# Antibody side-chain swaps on the helical face of a DUF3813 protein

The only tyrosine of the target, a DUF3813 domain-containing protein from Bacillaceae, lay on a helical face rich in glutamine and glutamate. An antibody Fv directed at this face was varied a few residues at a time. All structures, and every gain, loss or lack of effect described here, were computed rather than measured.

Target sequence: MANNFMQQARNAMNRLTNMTNGGQNVSEQEKQAARNAIQSAYTSASPEEQEQLQQLEEQLNRHNQMQ

Starting Fv: VH: QVQLVESGAEVKKPGSSVKVSCKASGGDFSSLDLSWVRQAPGQGPEWMGGIRPVLEVIKYAPKFQGRVTITADDFAGTVYMELSSLRSEDTAMYYCAKFRRSPPSWYLDVWGKGTTVTVSS VL: QSVLTQPPSVSAAPGQKVTISCSGSSSNFARSYVSWYQQLPGTAPKLLIYDNNKRPSGIPDRFSGSKSGTSATLGITGLQTGDEADYYCGTAEIKDFLYFVFGGGTKLTVL

Modelled complex:
Amino acid sequence: MANNFMQQARNAMNRLTNMTNGGQNVSEQEKQAARNAIQSAYTSASPEEQEQLQQLEEQLNRHNQMQ
Amino acid sequence: QVQLVESGAEVKKPGSSVKVSCKASGGDFSSLDLSWVRQAPGQGPEWMGGIRPVLEVIKYAPKFQGRVTITADDFAGTVYMELSSLRSEDTAMYYCAKFRRSPPSWYLDVWGKGTTVTVSS
Amino acid sequence: QSVLTQPPSVSAAPGQKVTISCSGSSSNFARSYVSWYQQLPGTAPKLLIYDNNKRPSGIPDRFSGSKSGTSATLGITGLQTGDEADYYCGTAEIKDFLYFVFGGGTKLTVL
Repeated sequence: MANNFMQQARNAMNRLTNMTNGGQNVSEQEKQAARNAIQSAYTSASPEEQEQLQQLEEQLNRHNQMQ
Repeated sequence: QVQLVESGAEVKKPGSSVKVSCKASGGDFSSLDLSWVRQAPGQGPEWMGGIRPVLEVIKYAPKFQGRVTITADDFAGTVYMELSSLRSEDTAMYYCAKFRRSPPSWYLDVWGKGTTVTVSS
Repeated sequence: QSVLTQPPSVSAAPGQKVTISCSGSSSNFARSYVSWYQQLPGTAPKLLIYDNNKRPSGIPDRFSGSKSGTSATLGITGLQTGDEADYYCGTAEIKDFLYFVFGGGTKLTVL
């Protein structure tokens, strides 16, 4: 079955991206939500899902570097 | 190419603490996953813990629970491992190693040369 | 905590082939990927094999790896005296957010 935490991680990353595209500063609360969702998703992640989670981590790191 | 250099060898007394540093260069430190591995004389390596900075996660092996602390200084490009309440069996070579994230594979692709911690009275 | 079992030692003559086994008892190991590390005397471990059977750049093809179920194998052909080293298998614990375990190691002697 699909990993429900995967969808939470995608949703959290979409929120970060939408904030950036809207010219908003990304809050530490939203970054922490993304970190937590990604961590939770790893618990039951298949190998394919782990590749997707690594891509989400790379996206999160890019948001961190924007500051 | 990422390079890892541990701090110099240390001689410590039982009951004290040691803090070993690992300076990383040649990569993006802010996303560099690092592990600490020790190896007592004549024995195999033993994973102590690691840090994943993007997720702000630090993980410790159960054997070292409560005695090991891993921290990072992004400005200095350095990760630290502090081991407290030292005993003679903590005498070992201590390595930092890069944890490569290439799902589905995870492995230690770059190793420092290691540093010796000797615990003796 | 997972335990990876390796034979304590193996030996063979120069030019021969040797295999080194690594076994784990957990279901996590059966689904995990194995890496192998070579430790020459007086040096740090060095990555030899990753993803069960892939070689990093610079590792000659006489080193090979495989994994089937609960057992992984490192193969070394055309043995040279410079292959005399300790060999360790290792795997990451995926479900518990990436912690790593090593096998106890195998000392290879080239006679």

Antibody residues carry the prefix H: (heavy) or L: (light) and are numbered sequentially along each chain; unprefixed residues belong to the target. Each design was built from and compared with the reference, the best design up to that point.

Initially, CDR-H1 hydrogen-bonded to Asn61 and Gln65, while CDR-H2 covered a stretch from Arg35 to Asn61. In CDR-H3, H:Pro103 and H:Pro104 lay along Pro47, Gln50, Glu51 and Gln54. H:Arg52 and H:Arg101 both formed salt bridges with Glu57, and L:Phe97 rested against Gln39 and the tyrosine, Tyr42.

## The CDR-H3 tip and supporting positions

Design 1 swapped H:Pro103 to Ile and H:Trp106 to His, and was predicted to be a weaker binder. The isoleucine met Gln50, Glu51 and Gln54 just as proline had, and neither residue at H:106 made steady target contact. Elsewhere, H:Ser30 lost its hydrogen bond to Gln65, which may have contributed. The starting Fv remained the reference.

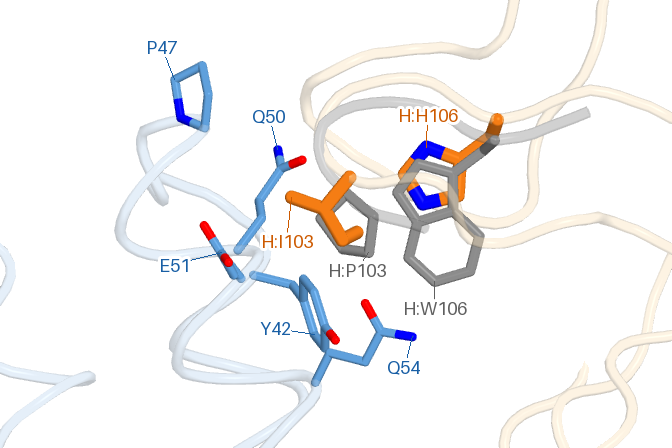
H:Pro103 to Ile and H:Trp106 to His with Tyr42, Pro47, Gln50, Glu51 and Gln54; close-ups show old side chains gray, new ones orange and target residues blue. Only one of the repeated predictions is pictured each time, with dashes for its possible hydrogen bonds; a bond that most other predictions lack is treated as absent in the text.

Design 2 swapped H:Pro53 to Leu in CDR-H2 and H:Phe99 to Val in CDR-H3, and the modelled interface improved. Neither position touched the target steadily before or after, so contacts did not explain the gain; an effect on loop shape was possible. Both swaps entered the reference.

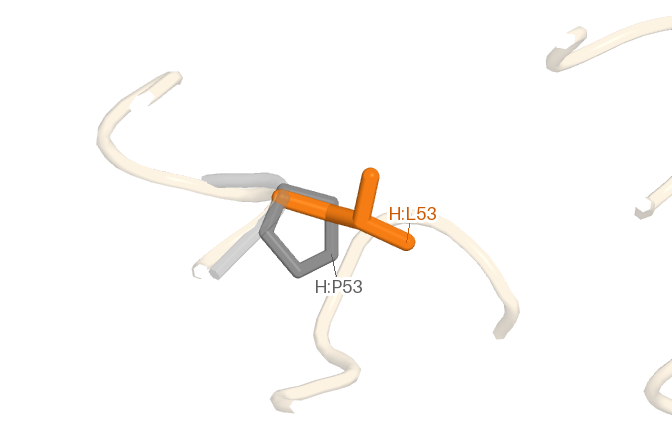
H:Pro53 to Leu, with no target residue near enough to be drawn.

Design 3 combined H:Leu32 to Tyr, H:Pro103 to Ile and L:Phe100 to Tyr, a set predicted to be helpful. This time the isoleucine reached Pro47 as well as Gln50, Glu51 and Gln54, plausibly covering more of their nonpolar carbons. H:32 and L:100 stayed out of steady contact, and L:Phe97 lost its hold on Tyr42. No single swap could be credited, and all three were carried forward.

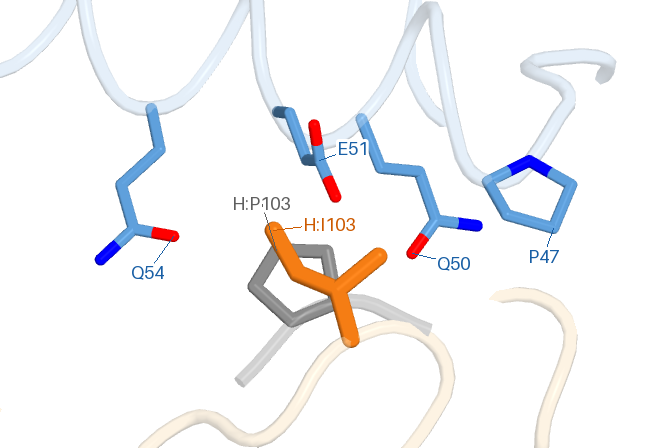
H:Pro103 to Ile beside Pro47, Gln50, Glu51 and Gln54.

## Heavy-chain contacts from Ile38 to Gln65

Design 4 swapped H:Asp28 to Asn, H:Arg101 to Ser and H:Ile103 to Thr, and the modelled interface deteriorated sharply. The asparagine kept the hydrogen bond to Gln65 but lost that to Asn61. H:Arg101 had lain against Tyr42 in this reference, whereas serine only grazed Gln54, and the smaller, polar threonine retained just Glu51.

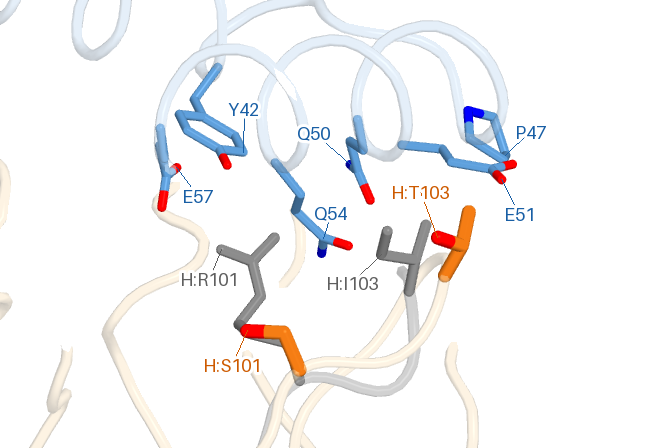
H:Ile103 to Thr and H:Arg101 to Ser with Tyr42, Pro47, Gln50, Glu51, Gln54 and Glu57.

Design 5, with H:Asp28 to Thr, H:Leu55 to Asn and H:Val57 to Gln, was expected to be a much weaker binder. It could not be placed reliably on the target, so its contacts were unknown. The leucine had packed against Ile38 and Glu57, and the valine against Gln39; polar amides probably suited this packing poorly.

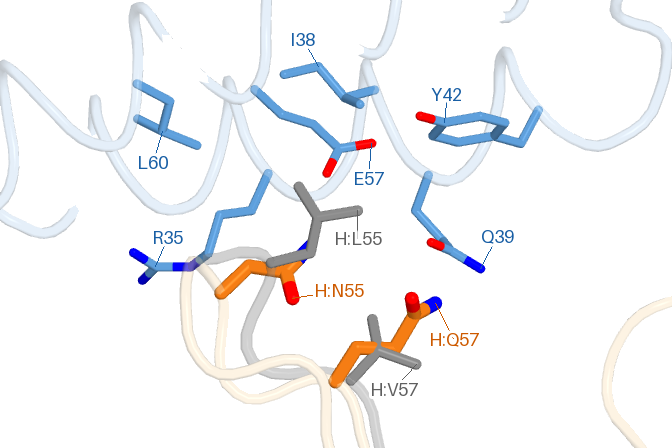
H:Leu55 to Asn and H:Val57 to Gln overlaid on the reference pose, near Arg35, Ile38, Gln39, Tyr42 and Glu57.

In design 6, H:Ser30 to Tyr and H:Arg101 to Leu were together predicted to be very harmful. The binding geometry was again uncertain. A bulky ring may not have fitted where serine had hydrogen-bonded to Asn61 and Gln65, and leucine lacked the reach and charge of the arginine beside Tyr42.

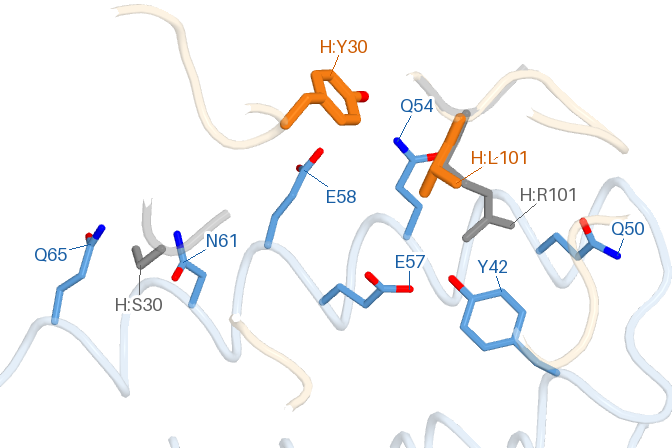
H:Ser30 to Tyr and H:Arg101 to Leu on the reference pose, with Tyr42, Gln54, Glu57, Asn61 and Gln65.

Design 7 swapped H:Arg52 to Lys and H:Trp106 to His, and was expected to be a stronger binder. Lysine preserved the salt bridge to Glu57, while H:106 still had no steady contact. H:Leu55 and L:Phe97 both gained packing against Tyr42, and H:Arg101 now hydrogen-bonded to Tyr42 and paired with Glu57. The slimmer lysine may have let its neighbours settle, although its effect was not isolated. This design became the reference.

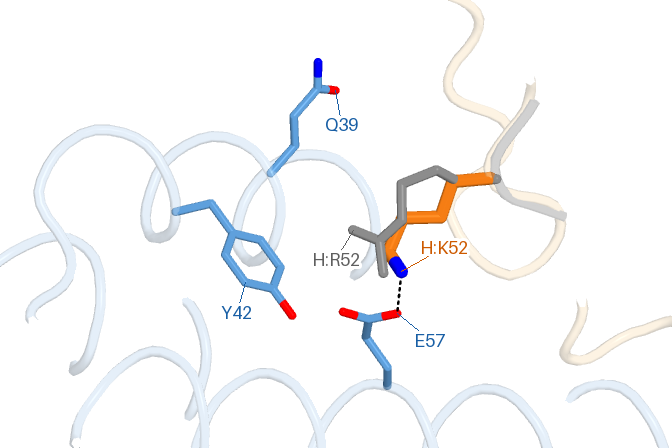
H:Arg52 to Lys with Gln39, Tyr42 and Glu57.

## CDR-H1 and the Asn61–Gln65 edge

Design 8 paired H:Asp28 to Gln with H:Arg101 to Gly, and the modelled interface deteriorated greatly. Glutamine hydrogen-bonded to Asn61 but merely leaned on Gln65. Glycine gave up the bonds to Tyr42 and Glu57 and scarcely reached Gln54. Although H:Ser102 gained contact with Gln54, H:Ile103 lost Pro47, Glu51 and Gln54, suggesting that the loop had shifted.

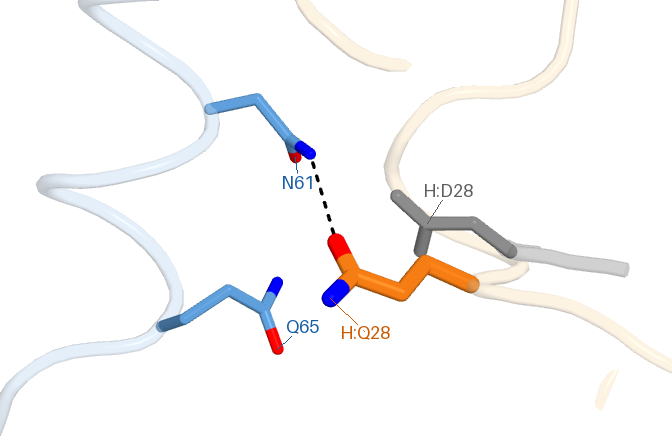
H:Asp28 to Gln beside Asn61 and Gln65.

Design 9 swapped H:Asp28 to Gln and H:Pro104 to His, which was predicted to be strongly harmful. Only the Asn61 hydrogen bond survived at H:28. The proline had just brushed Pro47 and Gln50, and histidine made no steady contact, yet H:Ile103 also lost Pro47, Gln50 and Gln54. The rigid proline may have been positioning its neighbour.

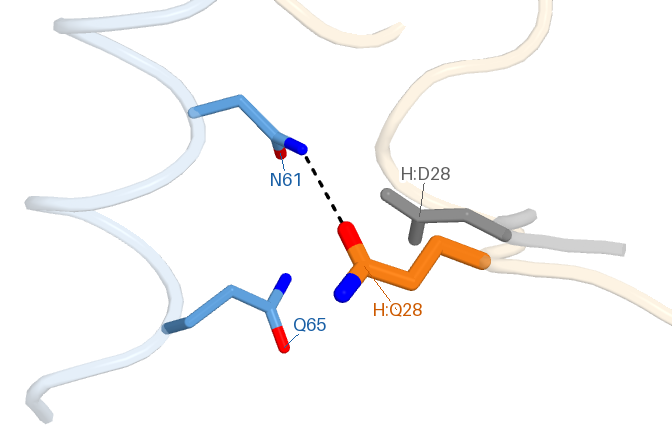
H:Asp28 to Gln with the target amides Asn61 and Gln65.

## The surface around Ile38 and Tyr42

With H:Asp28 to Glu, H:Leu55 to Phe and H:Arg101 to Tyr, design 10 was expected to be a far weaker binder. No dependable arrangement emerged. The swaps lengthened the acid facing Asn61 and Gln65, removed a charge partner of Glu57, and put a ring where leucine had fitted among Arg35, Ile38, Tyr42 and Glu57. Any of these could have been responsible.

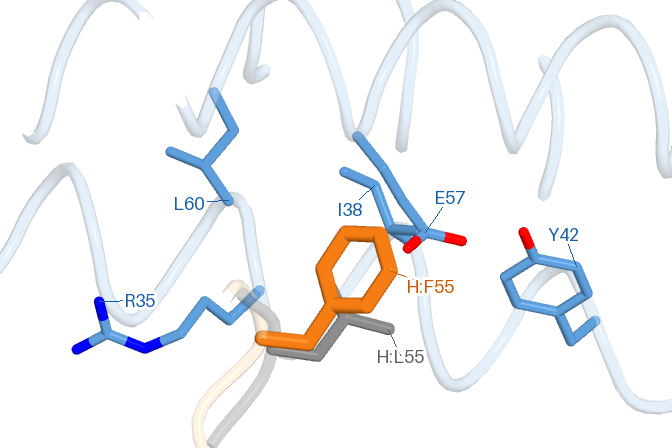
H:Leu55 to Phe superimposed on the reference pose, among Arg35, Ile38, Tyr42, Glu57 and Leu60.

Design 11 swapped H:Leu55 to Ile and H:Arg101 to Gln, and the modelled interface deteriorated. Isoleucine kept Arg35, Ile38 and Tyr42 but exchanged Glu57 for Gln39. The neutral glutamine lost both the hydrogen bond to Tyr42 and the salt bridge to Glu57, only skimming Gln54. The retained aliphatic packing may have limited the damage.

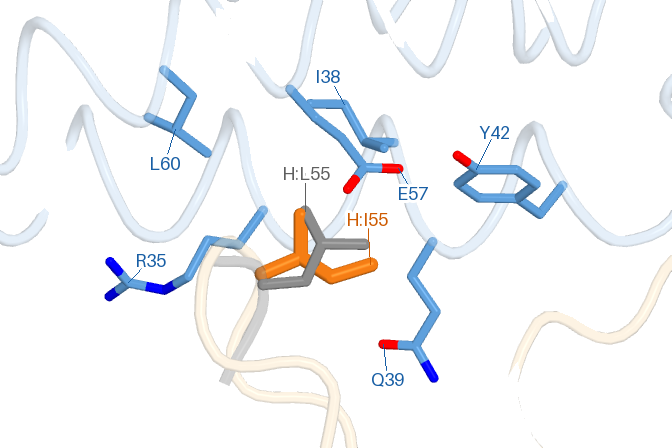
H:Leu55 to Ile with Arg35, Ile38, Gln39, Tyr42, Glu57 and Leu60.

## CDR-H3 along the Pro47–Gln54 stretch

In design 12, H:Leu55 to Ala and H:Pro104 to Leu were predicted to be highly harmful, and the model gave no trustworthy placement. Alanine was probably too short to span Ile38 and Tyr42, while losing the proline near Pro47 and Gln50 may have loosened CDR-H3.

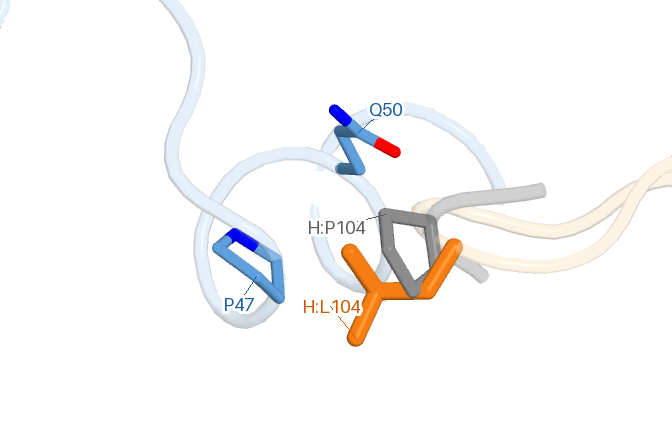
H:Pro104 to Leu laid onto the reference pose, near Pro47 and Gln50.

Design 13 swapped H:Ile103 to Leu and H:Pro104 to Ser, and was expected to bind much more weakly. Leucine retained only Glu51 from the isoleucine's patch, and serine lost the proline's faint contacts. Since leucine is comparably hydrophobic, side-chain shape or backbone restraint was the likelier cause.

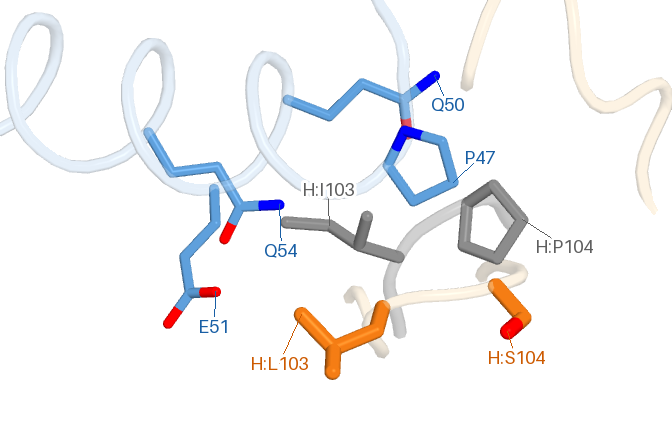
H:Ile103 to Leu and H:Pro104 to Ser with Pro47, Gln50, Glu51 and Gln54.

Design 14 swapped H:Tyr32 to Leu, H:Lys52 to Arg and H:Ile103 to Pro, all starting residues, and the modelled interface deteriorated markedly. Arginine still paired with Glu57, and H:32 remained out of steady contact. However, proline covered only Gln50 and Gln54, and H:Leu55 lost Tyr42, consistent with the earlier gains having come partly from packing.

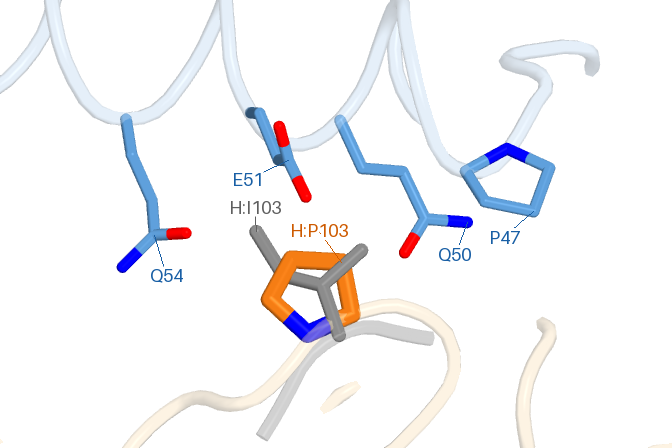
H:Ile103 to Pro against Pro47, Gln50, Glu51 and Gln54.

## The rim at Asn61 and the central contacts

Design 15 combined H:Ser31 to Arg, H:Leu55 to Phe and H:Pro104 to Tyr, a set predicted to be severely harmful. Its position on the target was unresolved. The serine had only lightly touched Asn61, and all three replacements added bulk, so crowding was a possible cause.

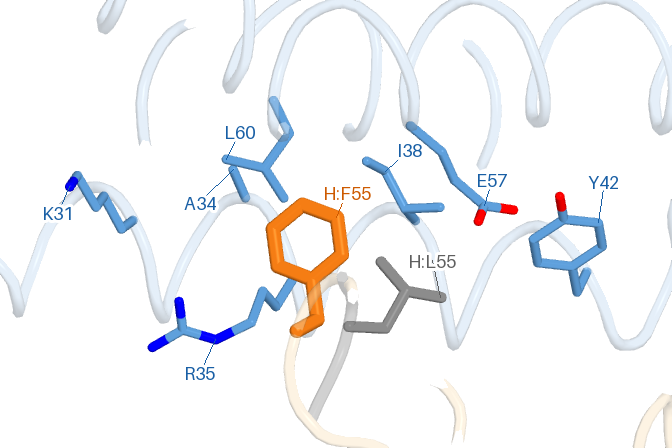
H:Leu55 to Phe on the reference pose, with Lys31, Ala34, Arg35, Ile38, Tyr42 and Glu57.

Design 16 swapped H:Ser31 to Met, H:Arg101 to Tyr and L:Phe97 to Leu, and was expected to be a far weaker binder. It yielded no reliable complex. Besides enlarging the residue near Asn61, it removed the arginine linking Tyr42 with Glu57 and the aromatic ring beside Tyr42, plausibly undermining the centre of the site.

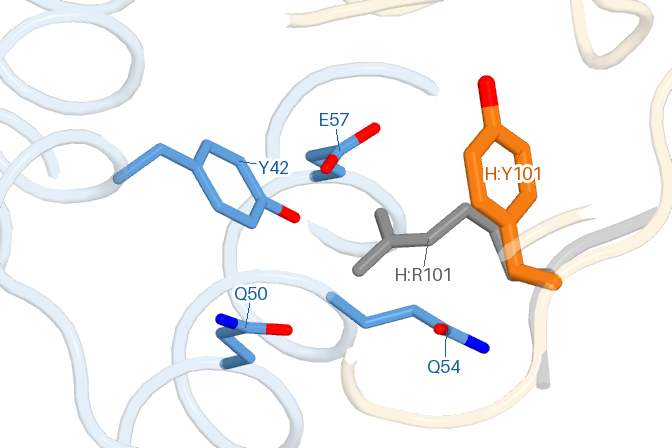
H:Arg101 to Tyr overlaid on the reference pose, with Tyr42, Gln50, Gln54 and Glu57.

Design 17 swapped H:Ser31 to Asn and H:Leu55 to Asn, and the modelled interface deteriorated steeply, leaving the pose in doubt. Asparagine is close to leucine in size, so its polarity beside Ile38 and Tyr42 was a likely liability, although the swap near Asn61 could also have mattered.

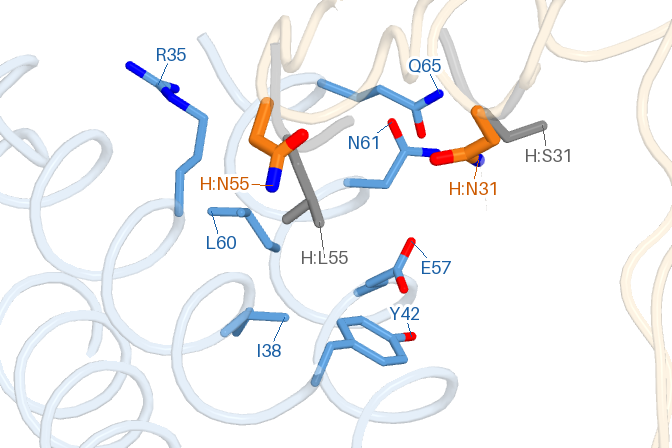
H:Leu55 to Asn and H:Ser31 to Asn on the reference pose, with Arg35, Ile38, Tyr42, Glu57, Asn61 and Gln65.

## The resulting interface

Design 7 was the best overall and was predicted to be a much stronger binder than the starting Fv, although confidence in its interface was only moderate. It carried H:Tyr32, H:Lys52, H:Leu53, H:Val99, H:Ile103, H:His106 and L:Tyr100.

Final Fv: VH: QVQLVESGAEVKKPGSSVKVSCKASGGDFSSYDLSWVRQAPGQGPEWMGGIKLVLEVIKYAPKFQGRVTITADDFAGTVYMELSSLRSEDTAMYYCAKVRRSIPSHYLDVWGKGTTVTVSS VL: QSVLTQPPSVSAAPGQKVTISCSGSSSNFARSYVSWYQQLPGTAPKLLIYDNNKRPSGIPDRFSGSKSGTSATLGITGLQTGDEADYYCGTAEIKDFLYYVFGGGTKLTVL

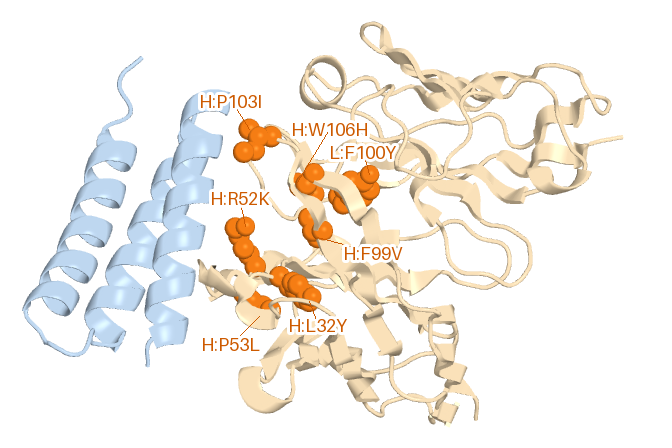
The final complex, with the target pale blue, the antibody pale orange and side chains differing from the start as orange spheres.

Because swaps always came in groups, preferences at single positions remained inferences. The predictions favored positive charges at H:52 and H:101 facing Glu57, with H:Arg101 also hydrogen-bonding to Tyr42. They favored nonpolar packing by H:Leu55 against Ile38 and Tyr42, by L:Phe97 against Tyr42, and by H:Ile103, apparently braced by H:Pro104, from Pro47 to Gln54. The short, polar H:Asp28 and H:Ser30 suited Asn61 and Gln65. H:Val54, H:Val57 and the salt bridge from H:Glu56 to Arg35 completed the interface, although H:Glu56 also lay near the like-charged Glu28.

The predictions argued against an uncharged residue at H:101, a polar, tiny or aromatic one at H:55, added bulk at H:30 or H:31, and replacing H:Asp28 or H:Pro104.